Engineer: The binder covers the edge of a beta sheet, and the face beside it, on a cation:proton antiporter regulatory subunit from Evansella clarkii.

The target sequence is MTDLPGVGKKVSFINGEEKLIVMIFHYTGKRELYFFEDYEDDDPIFTFKLSTEEANQLGAQFLGAALGPETGIDRERMKKIQKQAVVEWLDITKHSSFAGNSFGELNKLTPTGISILGIFRNDDFIASPDENSLLEIKDTLMLVGKRALVKEFIRSCEEVN

The starting 63-residue minibinder is SKQLYRLLLRDLDGDIYILEGFMDEKQRKAFMLAAQVKANEAKTESEQSWWLQIFEKLLEAQQ

Modelled complex:
Amino acid sequence: MTDLPGVGKKVSFINGEEKLIVMIFHYTGKRELYFFEDYEDDDPIFTFKLSTEEANQLGAQFLGAALGPETGIDRERMKKIQKQAVVEWLDITKHSSFAGNSFGELNKLTPTGISILGIFRNDDFIASPDENSLLEIKDTLMLVGKRALVKEFIRSCEEVN
Amino acid sequence: SKQLYRLLLRDLDGDIYILEGFMDEKQRKAFMLAAQVKANEAKTESEQSWWLQIFEKLLEAQQ
Repeated sequence: MTDLPGVGKKVSFINGEEKLIVMIFHYTGKRELYFFEDYEDDDPIFTFKLSTEEANQLGAQFLGAALGPETGIDRERMKKIQKQAVVEWLDITKHSSFAGNSFGELNKLTPTGISILGIFRNDDFIASPDENSLLEIKDTLMLVGKRALVKEFIRSCEEVN
Repeated sequence: SKQLYRLLLRDLDGDIYILEGFMDEKQRKAFMLAAQVKANEAKTESEQSWWLQIFEKLLEAQQ
């Protein structure tokens, strides 16, 4: 990133096909994109100018969000449109509240929005464990779900009491 | 070694999710297997579509 005094900042990006984009981030909030067919070319083949709002909208599309054009209000809309999911790993220790329980019993404690996909045991992965399978110390559970729910579930399982 | 994965997923309501995880190759392959099993067991089109997207995205990300 290069500072352009009195104007803004310049950033260059080369993709996997050796095409160059030069981006100018004006202090006014406007964006300019210059497209080059080859990164060694002196002249762009196309230029593209964006307002602050257009740049926010385009950026949101690259992140896979379907956002409206309103940027000031859109932070709340972005949270509603772009949702967070995670895959996380939960180790079973001697301190785990569910150590020695069956897989089925653990499933009953799992809130809606979280899935327990399987168990890593002895370097093997057990997909769709039997409901009667016992959870063993040193097992690792594969969890998938909404970020907030998975984080809270892991916290509750690792709580010392 | 583990890498950060970010999968762009869309449900049938049109909501967009970014699924994140740190995984090595063994964990990535395990997640693919788990997603395939879940897709095969799915009772709804929505559930099946979700797991198949995860499977396909993980397959595309192989090293």

How do they meet?

Analyst: The binder's second strand pairs with the target's edge strand, around K83 to W89, while its first helix lies across target L117, F120 and F125. All the structures and binding effects here are computed predictions, with no laboratory measurement behind them. Each mutant is built on the running best and compared with it.

Engineer: In the binder's second strand, I18 touches target Q82 and makes backbone hydrogen bonds to K83 and A85, while G21 grazes V87. With I18K+G21A, would the binder hold on more firmly?

Analyst: No, far less firmly, by prediction, and no reliable pose emerges. Lysine may support the strand less well than isoleucine, or alanine may crowd a spot that suits glycine. The two effects can't be separated.

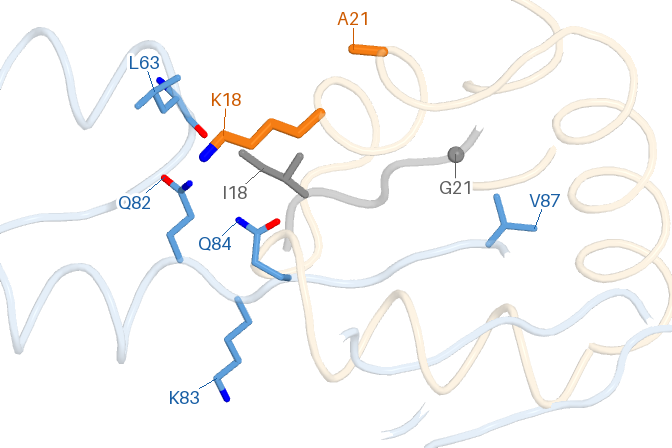
I18K+G21A on the earlier pose near target Q82, K83 and V87, with old side chains gray, new ones orange and target residues blue. Throughout, dashed lines are the polar contacts of just the one model drawn; the discussion ignores those that don't recur across predictions.

Engineer: F31, in the binder's first helix, rests against target V87, L117, M142 and V144. How would you describe the impact of F31E?

Analyst: Strongly negative, most likely. The model can't place the binder with confidence. Those target residues form a hydrophobic patch, where a carboxylate would probably lose its water and find no partner.

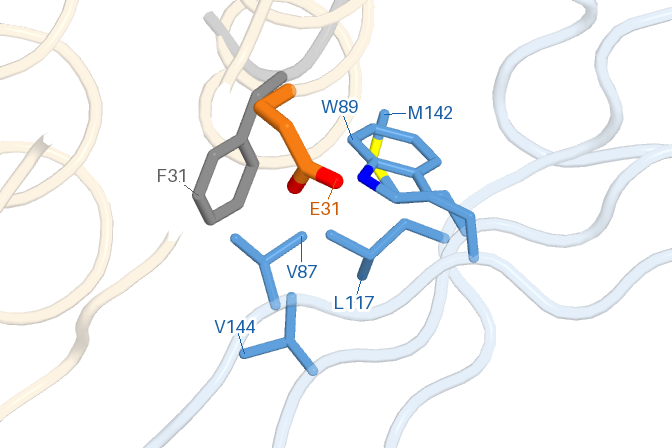
F31E on the earlier pose, with target V87, L117, M142 and V144.

Engineer: Binder M23 ends the second strand against target V87 and W89, and E41 in the first helix hydrogen-bonds to target S128. Does binding rise after M23F+E41T?

Analyst: No, it is predicted to fall. F23 keeps only W89, T41 has no lasting contact, and binder K26 leaves target F120. A rigid ring may fit less well than flexible methionine, though the shorter threonine could also contribute.

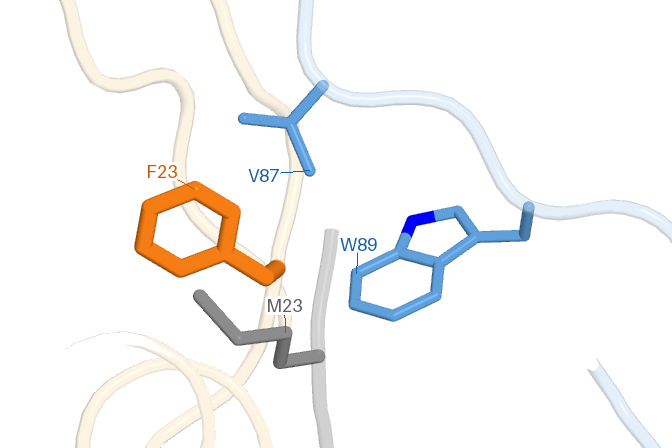
M23F, with target V87 and W89.

Engineer: Binder E20 pairs its backbone with target A85 and V87 and forms a salt bridge with R147. What does E20D+F31Q, which also replaces the ring on the hydrophobic patch, do to the complex?

Analyst: It weakens it greatly in the prediction, leaving the pose uncertain. Aspartate keeps the charge but has less reach and favors strands less. Glutamine brings a polar group to the patch. Either could be enough.

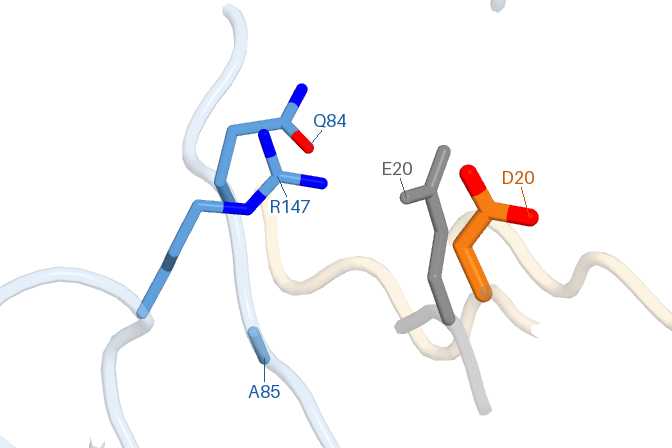
E20D on the earlier pose, with target Q84, A85 and R147.

Engineer: In the binder's first helix, Q27 touches target W89 and F120, and A34 touches L117 and F125. Is binding preserved in Q27Y+A34M?

Analyst: No, predicted binding is sharply reduced, with no dependable placement. Both swaps add bulk where the helix already meets the target, so one or both may prop it away from the sheet.

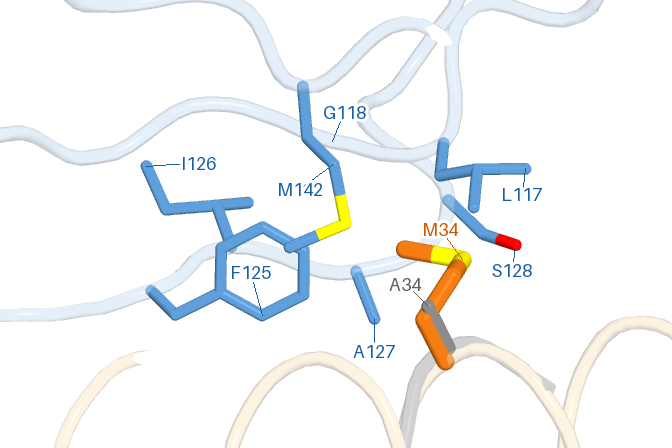
A34M on the earlier pose, with target L117, F125, A127 and their neighbors.

Engineer: Binder K26 touches target F120 and holds D123 by a salt bridge and a hydrogen bond to its backbone. W51, in the second helix, touches target L117. Would K26R+W51R hold more firmly?

Analyst: No, the modelled hold is much weaker, and the pose shifts. R26 keeps only the salt bridge, and R51 makes no consistent contact. Replacing a hydrophobic ring with a charge beside L117 is a plausible cause, but neither swap is isolated.

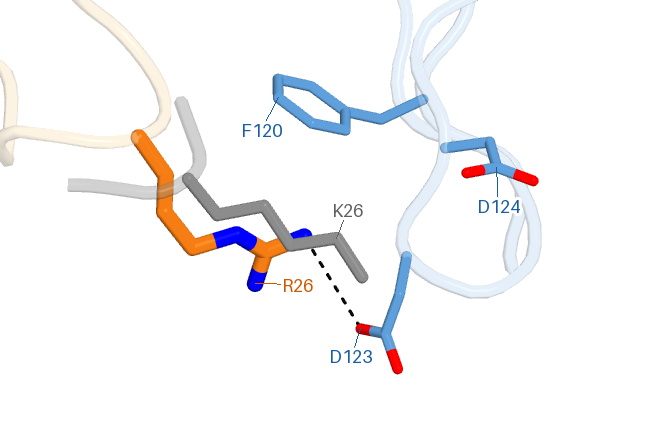
K26R, with target F120, D123 and D124.

Engineer: Binder I16 makes a backbone hydrogen bond to target K83, and A34 sits against L117 and F125. What is the impact of I16L+A34I?

Analyst: Very negative, most likely, with no trustworthy pose. Leucine can make the same backbone bond, so I suspect the branched isoleucine crowds position 34. That is only an inference, since both enlargements there come with another swap.

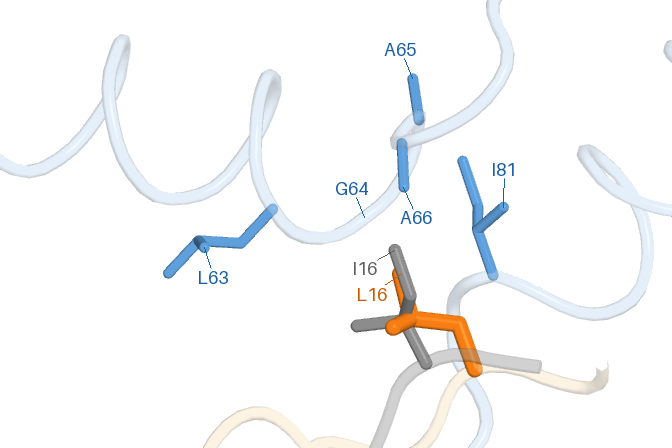
I16L, with target L63, A65, A66 and I81.

Engineer: L8, in the binder's first strand, brushes target L63, and L19, in the second, touches target A85. Does binding rise after L8M+L19N?

Analyst: No, it drops steeply in the model, and the binder finds no convincing position. Methionine is a mild substitute at a marginal contact. Asparagine seems the likelier problem, since it puts a polar group against a nonpolar surface.

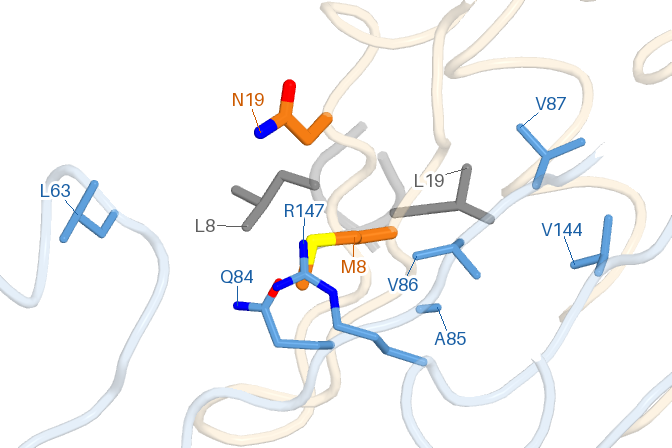
L8M+L19N on the earlier pose, with target L63, A85, V86 and V87.

Engineer: Back to binder F31, against target V87, L117, M142 and V144. What does F31M do to the strength of the complex?

Analyst: It is predicted to weaken it. M31 still reaches V87, L117 and M142 but misses V144. The loss is milder than with glutamate, which suggests that hydrophobicity helps and the broad ring fills the patch better still.

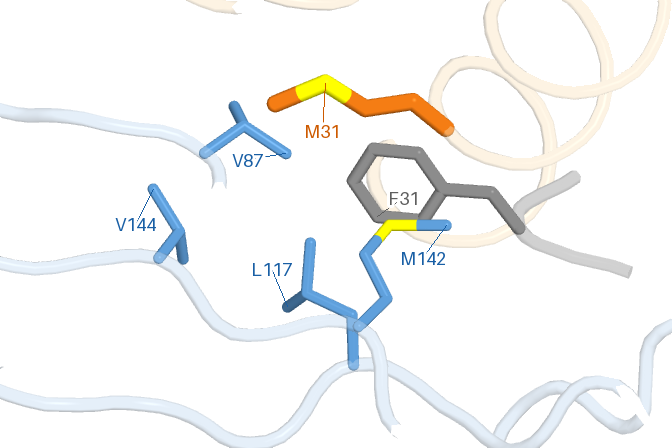
F31M, with target V87, L117, M142 and V144.

Engineer: Is binding preserved with L19F, where the binder's leucine touches target A85?

Analyst: No, computed binding is greatly reduced. F19 actually touches more of the target, adding V86, V87 and V144, but binder K26 loses its packing and backbone hydrogen bond with target D123. The larger ring may push the helix out of place, so extra local contact need not mean a better fit.

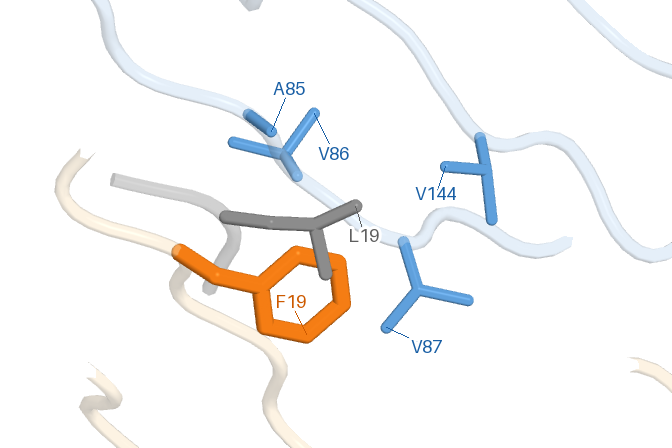
L19F, with target A85, V86, V87 and V144.

Engineer: Y17, in the binder's pairing strand, leans on target K83, and V37, in the first helix, skims A127 and S128. Would Y17D+V37G grip more firmly?

Analyst: No, the predicted grip is far weaker and the pose is unresolved. Aspartate might attract K83, but it gives up the aromatic surface and suits a strand poorly. Glycine may also loosen the helix.

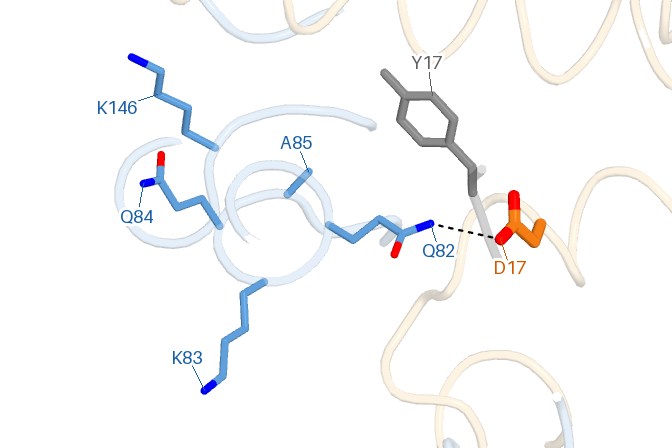
Y17D, with target Q82 to A85 and K146.

Engineer: And the impact of Y17W, replacing that same ring against target K83?

Analyst: Positive, most likely, and this mutant becomes the running best. W17 keeps K83 and also reaches target Q84, A85 and K146. The broader indole probably covers more of the sheet edge, lying against the long nonpolar stems of the lysines.

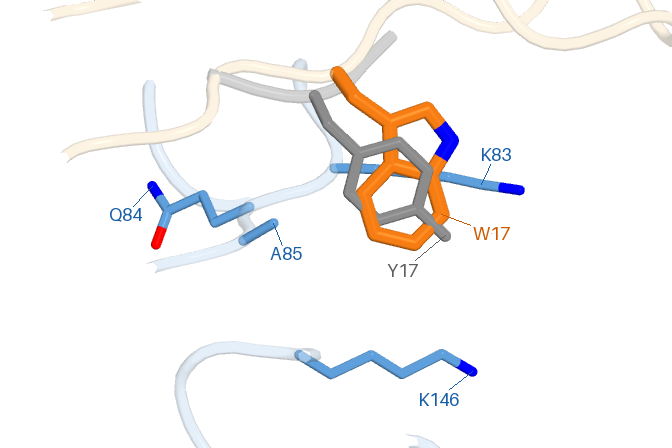
Y17W, with target K83, Q84, A85 and K146.

Engineer: With W17 in place, binder L19 touches target A85, V86 and V87, while D11, in the first strand, just reaches K83. Does binding rise after D11N+L19H?

Analyst: No, the model shows a large fall and no secure pose. Histidine is both more polar and bulkier than leucine, echoing the earlier mutants at 19. Removing a negative charge near K83 may add to the loss.

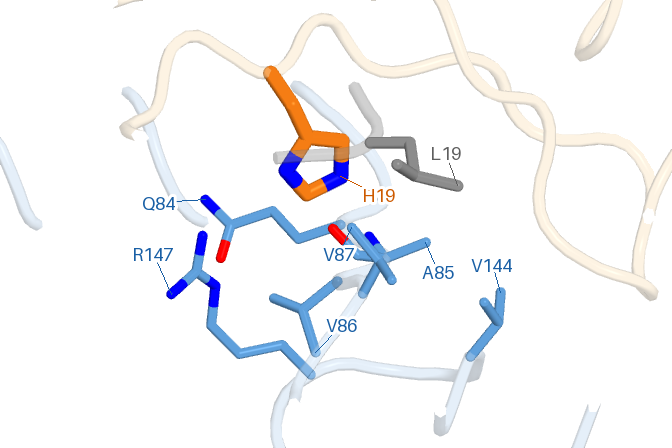
L19H on the earlier pose, with target A85, V86, V87 and their neighbors.

Engineer: Binder I16 still bonds to the backbone of target K83, and F31 still covers the hydrophobic patch. What does I16N+F31L do to the complex?

Analyst: It weakens it severely, by prediction, and the docking is uncertain. Leucine may underfill the patch, as methionine seems to, while asparagine may unsettle the strand. Their shares are unknown.

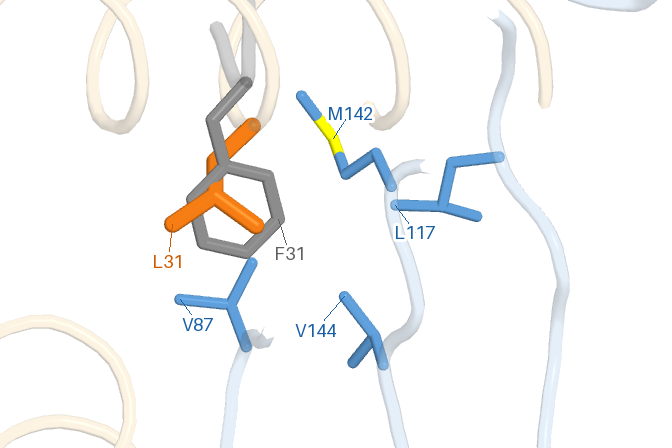
F31L on the earlier pose, with target V87, L117, M142 and V144.

Engineer: Binder M23 now touches only target W89. Is binding preserved in M23W?

Analyst: No, it is expected to be much reduced. W23 meets V87 instead of W89. Binder V37 gains target A127, but L19 loses V86 and F31 loses V144. As with phenylalanine here, a rigid ring seems to disturb the fit elsewhere.

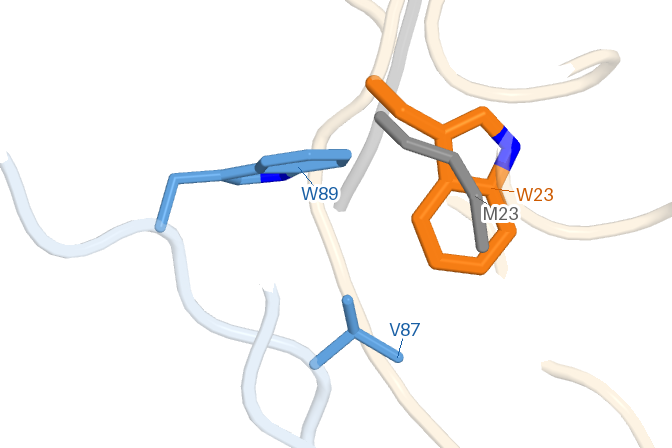
M23W, with target V87 and W89.

Engineer: R10, in the binder's first strand, has no regular target contact, while E20 pairs with target A85 and V87 and bridges to R147. Would R10I+E20L hold more firmly?

Analyst: No, far less firmly in the model, which settles on no clear pose. Leucine can't form the salt bridge, making it the likelier cause, although R10I could affect the binder's own fold.

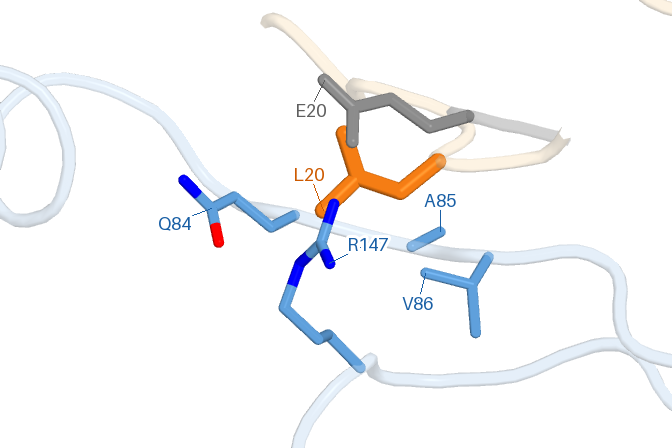
E20L on the earlier pose, with target Q84, A85, V86 and R147.

Engineer: How would you describe the impact of E41L, at the binder's hydrogen bond to target S128?

Analyst: Negligible, most likely, so the running best stays. L41 only grazes S128. That bond seems dispensable, perhaps because water can replace it, which points tentatively to M23F as the trouble in M23F+E41T.

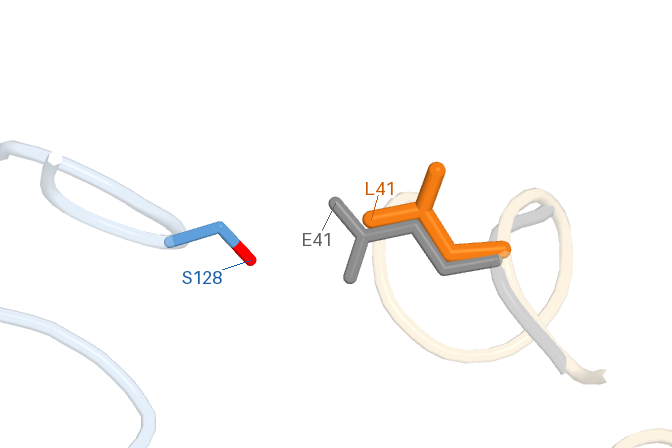
E41L beside target S128, with the old binder laid onto the new pose.

Engineer: Binder L8 now has no persistent target contact, and A34 sits against target L117 and F125. Does binding rise after L8P+A34G?

Analyst: Yes, it is predicted to rise, and both swaps join W17 in the running best. P8 has no lasting contact, and G34 lightly touches L117, F125 and A127. Binder D11 gains a salt bridge with target K83 and W51 reaches S115, while M23 leaves W89 and K26 leaves F120. Glycine may let the helix settle differently, or proline may reshape the first strand. Neither can be credited alone.

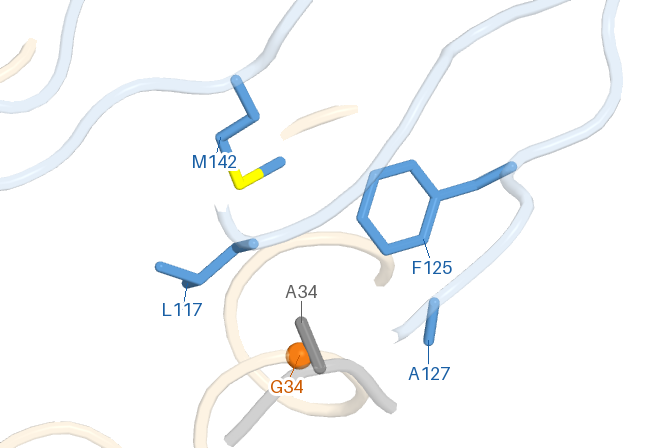
A34G, with target L117, F125, A127 and M142.

Engineer: Binder R10 still lacks a stable contact, and I16 still has its backbone bond to target K83. What does R10I+I16P do to the complex?

Analyst: Nothing notable in the prediction, so neither swap is kept. I10 makes no regular contact, P16 touches target Q82, and binder L19 gains V87. The K83 bond survives, presumably through the carbonyl, since proline has no amide hydrogen. This tolerance suggests that the swaps at 10 and 16 were not the main trouble earlier, though the background differs.

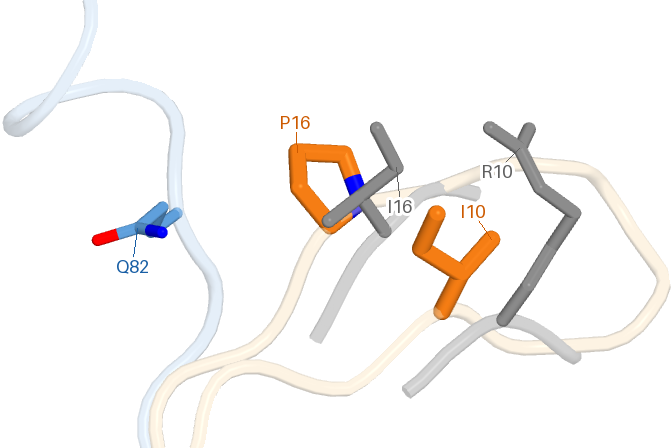
R10I+I16P, with target Q82.

Engineer: Which design comes out best overall?

Analyst: The one carrying L8P+Y17W+A34G. It has a confidently modelled interface and is predicted to bind far better than the start.

Its sequence is SKQLYRLPLRDLDGDIWILEGFMDEKQRKAFMLGAQVKANEAKTESEQSWWLQIFEKLLEAQQ

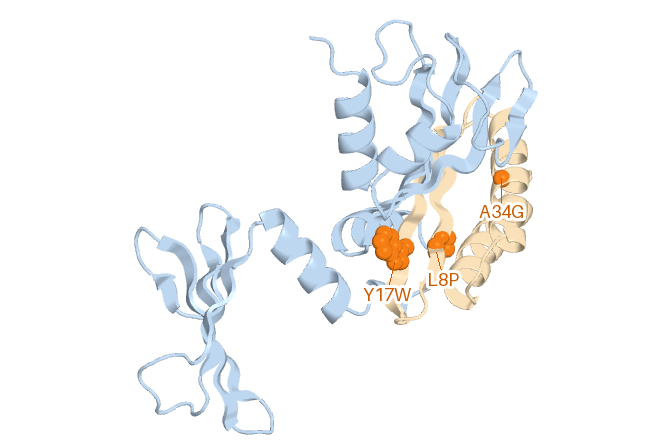
The final complex, with the target pale blue, the binder pale orange and side chains that differ from the start as orange spheres.

Engineer: So what does this target want from a binder?

Analyst: The predictions favor a strand that pairs through binder positions 16 to 22 with the target's edge, from K83 to W89. Along it, they favor tryptophan at 17, a medium-sized hydrophobic leucine at 19, and glutamate at 20 to reach target R147. Binder D11 and D15 supply negative charge beside target K83.

On the sheet face, they favor phenylalanine at 31 for the patch of target V87, L117, M142 and V144, with binder W51 alongside and K26 holding target D123. Position 34 seems to need a very small residue, though that evidence comes entirely from paired swaps. Positions 10, 16 and 41 tolerate some change.

They disfavor polar groups at 19 and 31, aromatic rings at 19 and 23, and probably bulk at 34. Added size helps predicted binding at 17, where there appears to be room, and seems costly where the two surfaces already fit closely.